Client: The target is Cdkl2 from Acrasis kona, possibly a single domain of it: MKRIFTVIDLRVNHDKEIPLRADVRLENHRWEATSSRNDILSVSLKPGMQPGVKYPNHNATFVCRGLRAGQATVTFVYRLPNDTVELQKRRVIFNVLNK

The starting nanobody, numbered sequentially like the target, is: QVQLQESGGGLVQAGGSLRLSCAASGSISRKSLMGWYRQAPGKEREFVAGITSTGSTSYADSVKGRFTISRDNAKNTVYLQMNSLKPEDTAVYYCAVEQFRDTDDPYAPFNSEKYWGQGTQVTVSS

The two are predicted to dock like this:
């Protein structure tokens, strides 16, 4: 089966939320996100959704904000912090558009 | 393809111990969770304990402090040491391996492939 990437068109100064579910059987594993071009698209964890040791449910919502016209890929990884084994990886391509 | 072979079930008095073993054949991904589930008559199958390839463990609240999961990656075998057994622990215990896969769809369900053993009966008498 060919891989089909999710592509999202997003205007500059607009946000897109990406909700990601955790697995309670994977204690202390967390979603992490990075942008291939932080000058084109920023990604951050939505406030109030930070996983912590007090709350075993580590669902996460990331806010992706268009900064400049262009293309960037956001990579989401589910793992123990600092572990080299990435249990799940997801990639989203953003086309950031003027206007 | 993964096949799972369980052993170690049986009848035991309350307060006693059992050790379950599950040998996996075939290739096990490093992106895996091996573990144990149980199902009592009339109940849904429930998670008991799991362990990742790097040794991270998780337990259902009902078994914490009494059960210990361990994994021998060289033998592709997972163990469940069950201590201080109670009649409530009576169930068919299933070994499972879940192998996680990447997806490029952020809206997709958590992506994995699951393999199940045939189950082994654990009976705890009062």

Consultant: Every structure and binding outcome here is a computational prediction, not a measurement.

Client: The first candidate carries Y59R, E98D, F100W and Y107L. The binder's Glu98 salt-bridges target Arg25, Phe100 rests on target Leu26 and Leu87, and both tyrosines only graze the target. Does this undermine what the starting design does well?

Consultant: Yes, predicted binding weakens, so the start remains the parent. Asp98 keeps the salt bridge and Trp100 adds target Gln88, while Asp104 loses a backbone hydrogen bond to target Thr6. The contacts don't single out a cause.

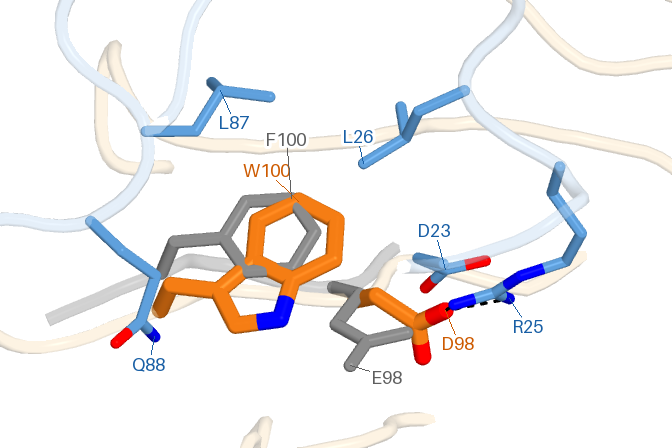
F100W and E98D near target Arg25, Leu26 and Leu87, with old side chains gray, new ones orange and target residues blue. Dashes in these pictures mark polar contacts in a single prediction; the text goes by what most predictions agree on, which may be fewer bonds.

Client: What do S58D, F100V and P109I do to affinity? Ser58 lies against target Arg25, Phe100 covers the two leucines, and Pro109's backbone hydrogen-bonds to target Arg90.

Consultant: They lower it sharply in the prediction, leaving no reliable pose. Valine may be too small to cover those leucines, though it isn't tested alone.

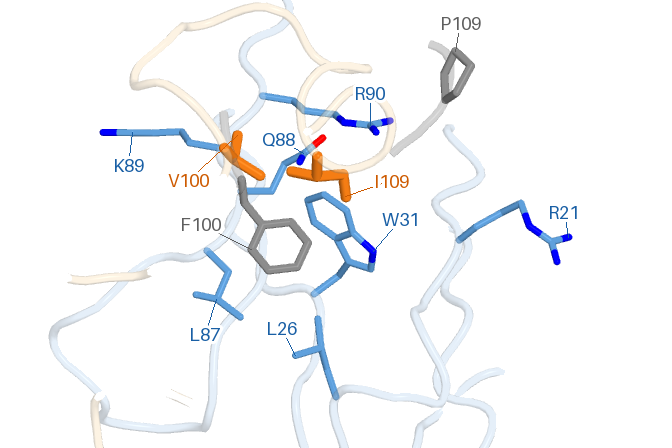
P109I and F100V, overlaid on the parent's pose, near target Leu26, Leu87 and Arg90.

Client: What's the outcome of K31P, S58Q, D104N and Y107F? Lys31 contacts target Glu86 and Leu87, and Asp104 salt-bridges target Arg3 and Arg91.

Consultant: A large predicted reduction, with no trustworthy placement. Asparagine gives up the charge behind those bridges, and proline may distort CDR1, but the blame can't be assigned.

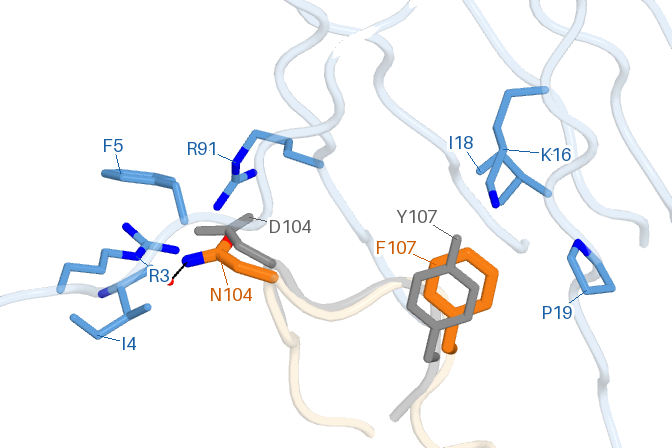
D104N and Y107F near target Arg3, Pro19 and Arg91.

Client: Consider K31N, S58Y, P106V and F110W. In CDR3, Pro106 sits on target Thr6 and Val92, and Phe110 on target Trp31, Tyr78 and Gln88. Is binding raised, lowered or preserved?

Consultant: Greatly lowered, as modelled. Without a dependable complex, the four effects can't be separated.

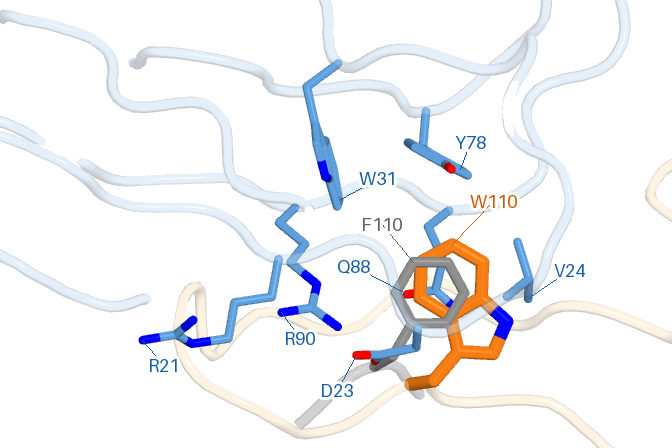
F110W near target Trp31, Tyr78 and Gln88.

Client: Do K31N, P106V and P109D undermine the parent? Both prolines hydrogen-bond through their backbones to target Arg90.

Consultant: Yes, severely, and the prediction settles on no pose. Removing both prolines might loosen CDR3, but the Lys31 change could matter too.

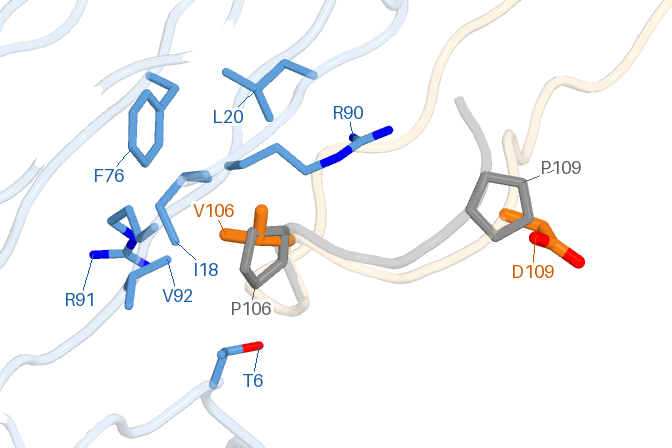
P106V and P109D near target Thr6, Arg90 and Val92.

Client: What do T54Y and F110L do to affinity? Thr54, in CDR2, hydrogen-bonds to target Asp83 and touches Val85; Phe110 lies against the target's Trp31 and Tyr78.

Consultant: They raise predicted affinity, and this becomes the parent. Tyr54 hydrogen-bonds to target His29 and packs against Leu80 and Val85, so its long ring plausibly suits that partly greasy patch. Leu110 keeps the old partners and adds target Asp23. The binder's Ser58 also gains hydrogen bonds to the backbone of target Arg25 and Glu27.

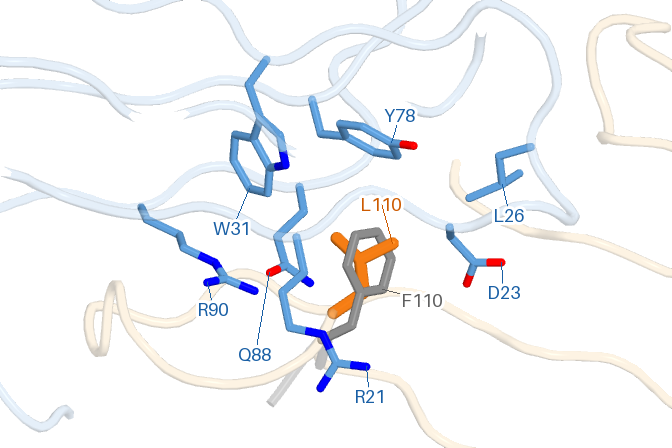
F110L near target Asp23, Trp31 and Tyr78.

Client: What's the outcome of Y54M and L110G, which replace the residues touching target His29 and Trp31, respectively?

Consultant: A reduction in predicted binding. Met54 keeps only target Val85, and Gly110 makes no lasting contact. Losing the tyrosine's hydrogen bond and the leucine's packing probably explains it.

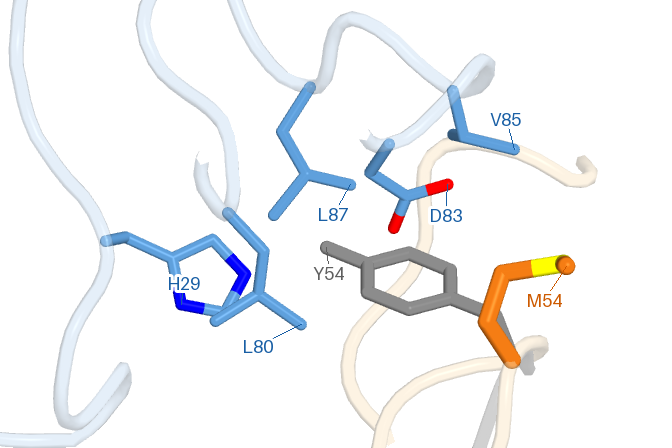
Y54M near target His29, Leu80 and Val85.

Client: Consider S56Y and S58D. Ser56 brushes target Glu27, His29 and Leu80, while Ser58 bonds to the target backbone. Does binding rise, fall or hold?

Consultant: It is predicted to fall steeply, with no credible pose. Aspartate may be repelled by target Glu27, or tyrosine may crowd the site.

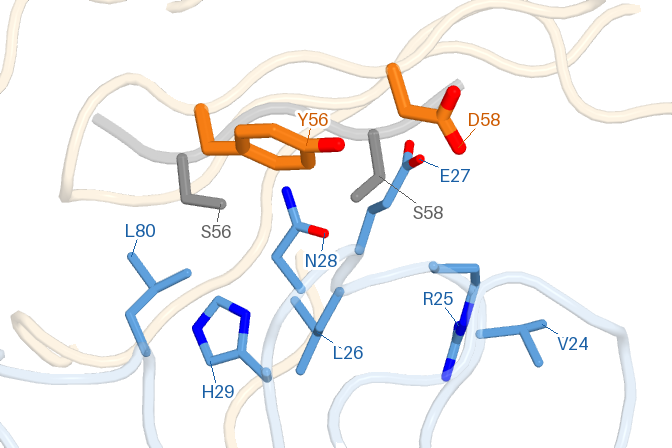
S58D and S56Y near target Arg25, Glu27 and His29.

Client: Do F100G and P109V undermine the parent? Phe100 still covers target Leu26 and Leu87, and Pro109 bonds to target Arg90.

Consultant: Yes, heavily; the modelled complex becomes unreliable. Both candidates that shrink residue 100 fare this way, suggesting it needs bulk, although both also put a branched residue at 109.

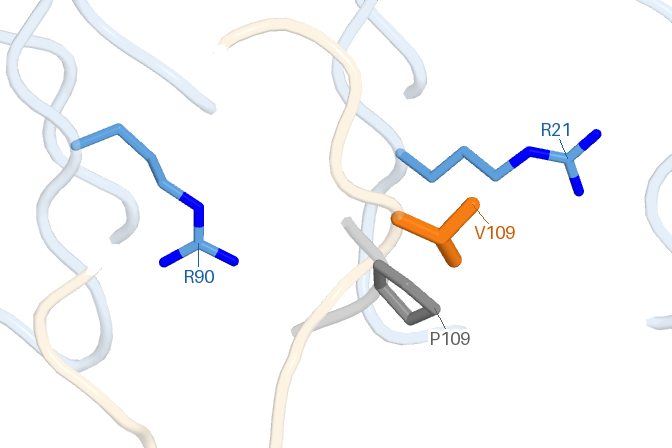
P109V near target Arg21 and Arg90.

Client: What do L33F, S56E, R101K and T103P do to affinity? Leu33 touches target Arg25 and Leu26, and the backbones of Arg101 and Thr103 bond to target Gln88 and Lys89, respectively.

Consultant: Expected affinity drops a long way, and no convincing pose emerges. Proline has no backbone NH and could disturb pairing with that target strand, but it is only one suspect.

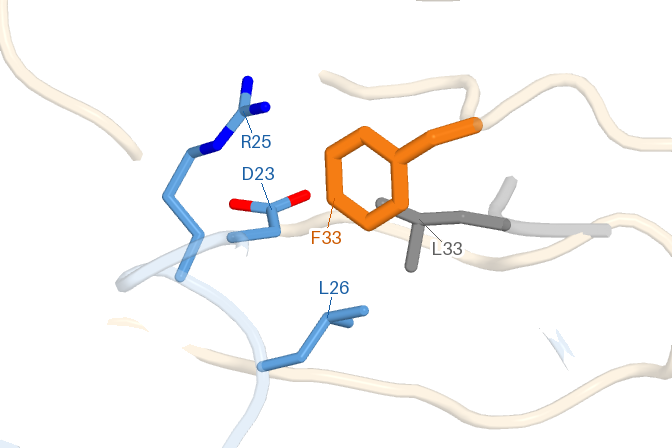
L33F near target Asp23, Arg25 and Leu26.

Client: What's the outcome of Y107F, P109D and L110W? Tyr107 rests on target Pro19, Pro109 bonds to target Arg90, and Leu110 meets target Asp23, Trp31, Tyr78 and Gln88.

Consultant: A predicted improvement, and all three carry forward. Trp110 keeps those partners, adds target Arg21, Ala22 and Leu26, and hydrogen-bonds to Arg21's backbone. Phe107 spreads onto target Ile8 and Ile18, while Asp109 makes little contact. Tryptophan's broad ring and NH likely suit this pocket. Each substitution appeared earlier in a losing candidate, so context evidently matters.

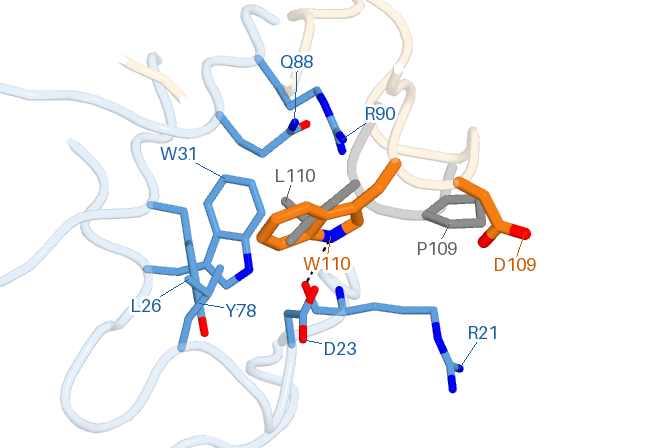
L110W and P109D near target Arg21, Trp31 and Arg90.

Client: Consider Y54G, G55R and P106V. Tyr54 holds target His29, Leu80 and Val85, Gly55 has no steady partner, and Pro106 touches target Thr6, Ile18 and Val92. Is binding raised, lowered or preserved?

Consultant: Lowered greatly, by prediction. Val106 reaches target Phe76, but Gly54 only skims the surface and Arg55 finds no partner. The binder's Leu33 and Tyr37 also let go of target Arg25. Losing the tyrosine ring is a plausible cause.

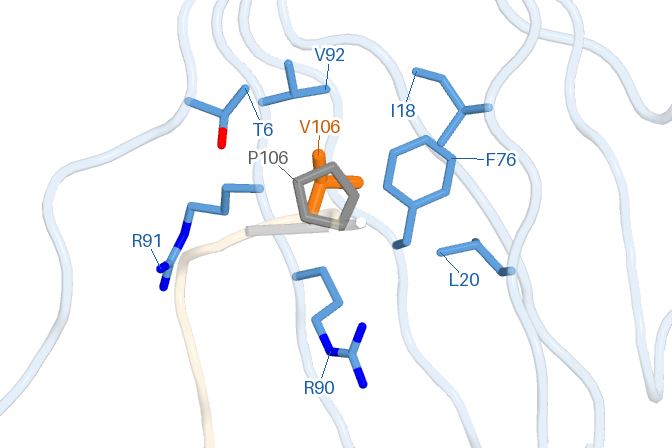
P106V near target Thr6, Phe76 and Val92.

Client: Do L33F, P106V and A108S undermine the parent? Leu33 lies on target Arg25 and Leu26, Pro106 on target Val92, and Ala108 just reaches target Arg90.

Consultant: Yes, computed binding declines. Phe33 keeps its partners, Val106 pairs with target Arg91's backbone, and Ser108's backbone bonds to target Arg90. However, Trp110 loses its hydrogen bond to target Arg21 and its contact with Leu26, which may outweigh those gains.

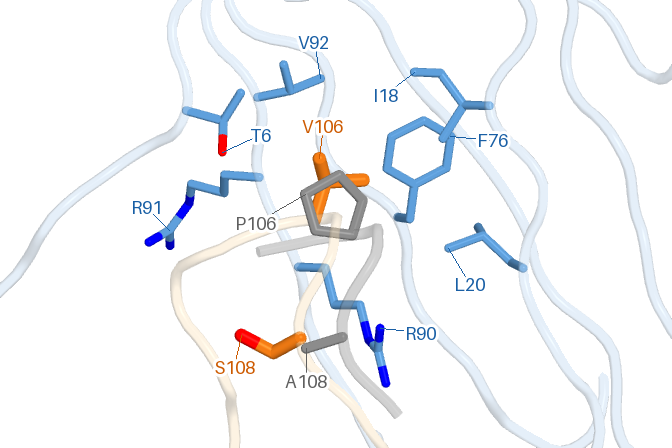
P106V and A108S near target Phe76, Arg90 and Arg91.

Client: What do D102R, D109N and N111T do to affinity? Asp102 hydrogen-bonds to target Lys89's backbone; the other two residues are peripheral.

Consultant: They lower the modelled affinity. Arg102 loses that bond and sits near target Arg3 and Arg91, where like charges probably repel. Asn109 and Thr111 stay marginal.

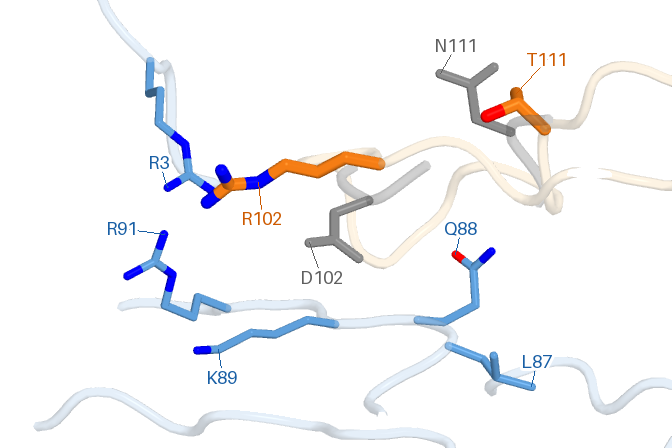
D102R and N111T near target Arg3, Lys89 and Arg91.

Client: What's the outcome of R30N, S58G and P106T? Arg30 grazes target Thr84 and Val85, Ser58 bonds to target Arg25 and Glu27, and Pro106 packs against target Thr6, Ile18 and Val92.

Consultant: A predicted reduction. Thr106's backbone bonds to target Thr6 and Arg90, and Asn30 remains peripheral. Gly58 loses the serine's hydrogen bonds, while Leu33 and Phe100 slip off target Leu26. The missing hydroxyl may have helped seat that target loop.

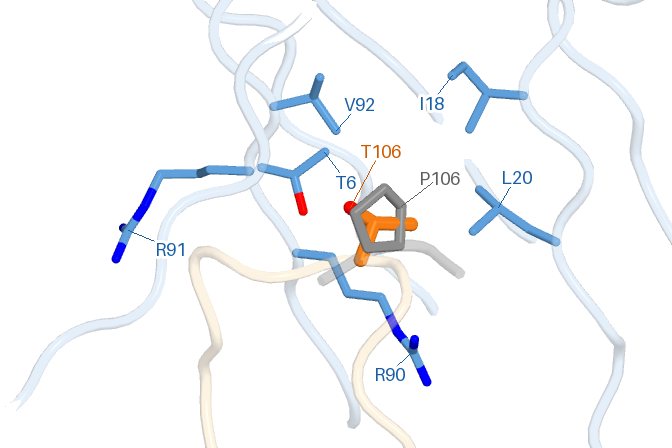
P106T near target Thr6, Ile18 and Val92.

Client: Consider F100W, T103L, D104Q and P106V. Phe100 now touches target Leu26, Thr103 target Arg90, Asp104 target Phe5 and Thr6, and Pro106 target Thr6, Ile18 and Val92. Does binding rise, fall or hold?

Consultant: It rises in the prediction, making this the parent. Trp100 spans target Leu26 and Leu87, and Leu103 packs against target Arg3, Phe5 and Lys89 through Arg91. Gln104 pairs backbone to backbone with target Lys89 and Arg91, while Val106 pairs with Arg91 and packs on Phe76 and Val92. CDR3 seems to lie more snugly along the target strand. Since P106V also appears in several losing candidates, the credit belongs to the combination.

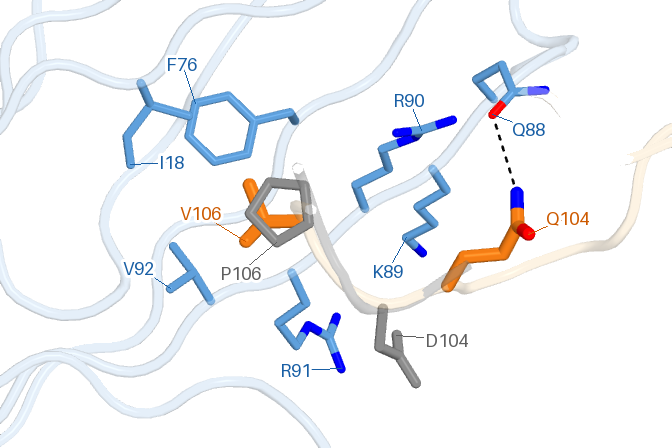
P106V and D104Q near target Phe76, Lys89 and Arg91.

Client: Which design is best overall?

Consultant: That last one, with a confident modelled interface and predicted binding far better than the start's. It carries T54Y, F100W, T103L, D104Q, P106V, Y107F, P109D and F110W: QVQLQESGGGLVQAGGSLRLSCAASGSISRKSLMGWYRQAPGKEREFVAGITSYGSTSYADSVKGRFTISRDNAKNTVYLQMNSLKPEDTAVYYCAVEQWRDLQDVFADWNSEKYWGQGTQVTVSS

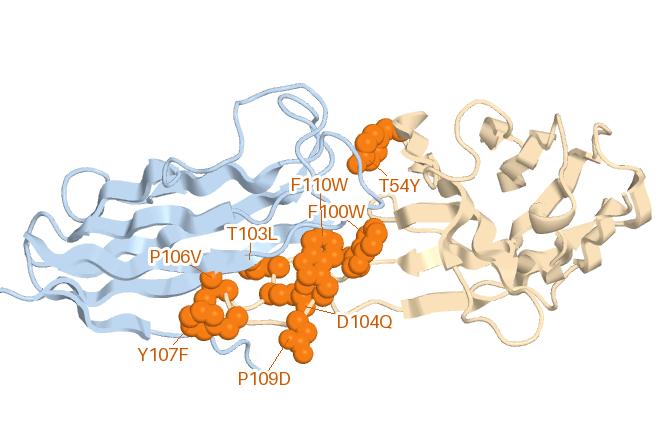
The whole final complex, with the target pale blue, the binder pale orange and side chains differing from the start as orange spheres.

Client: What does this target want from a binder?

Consultant: The predictions favor a CDR3 that hydrogen-bonds along the target's Lys89 to Arg91 strand, with hydrophobic side chains at binder positions 103 and 106. They favor tryptophan at 110, by target Arg21 and Tyr78, a large aromatic at 100, over target Leu26 and Leu87, and tyrosine at 54, reaching target His29 and Leu80. Around target Arg25, they favor keeping the binder's Leu33, Tyr37, Phe47, Ser58 and acidic Glu98, with Lys64 pairing with target Glu27.

They disfavor glycine at 54, 100 or 110, replacing Ser58, proline at 31 or 103, and positive charge at 102. Every substitution comes with others, so these preferences are inferred from combinations.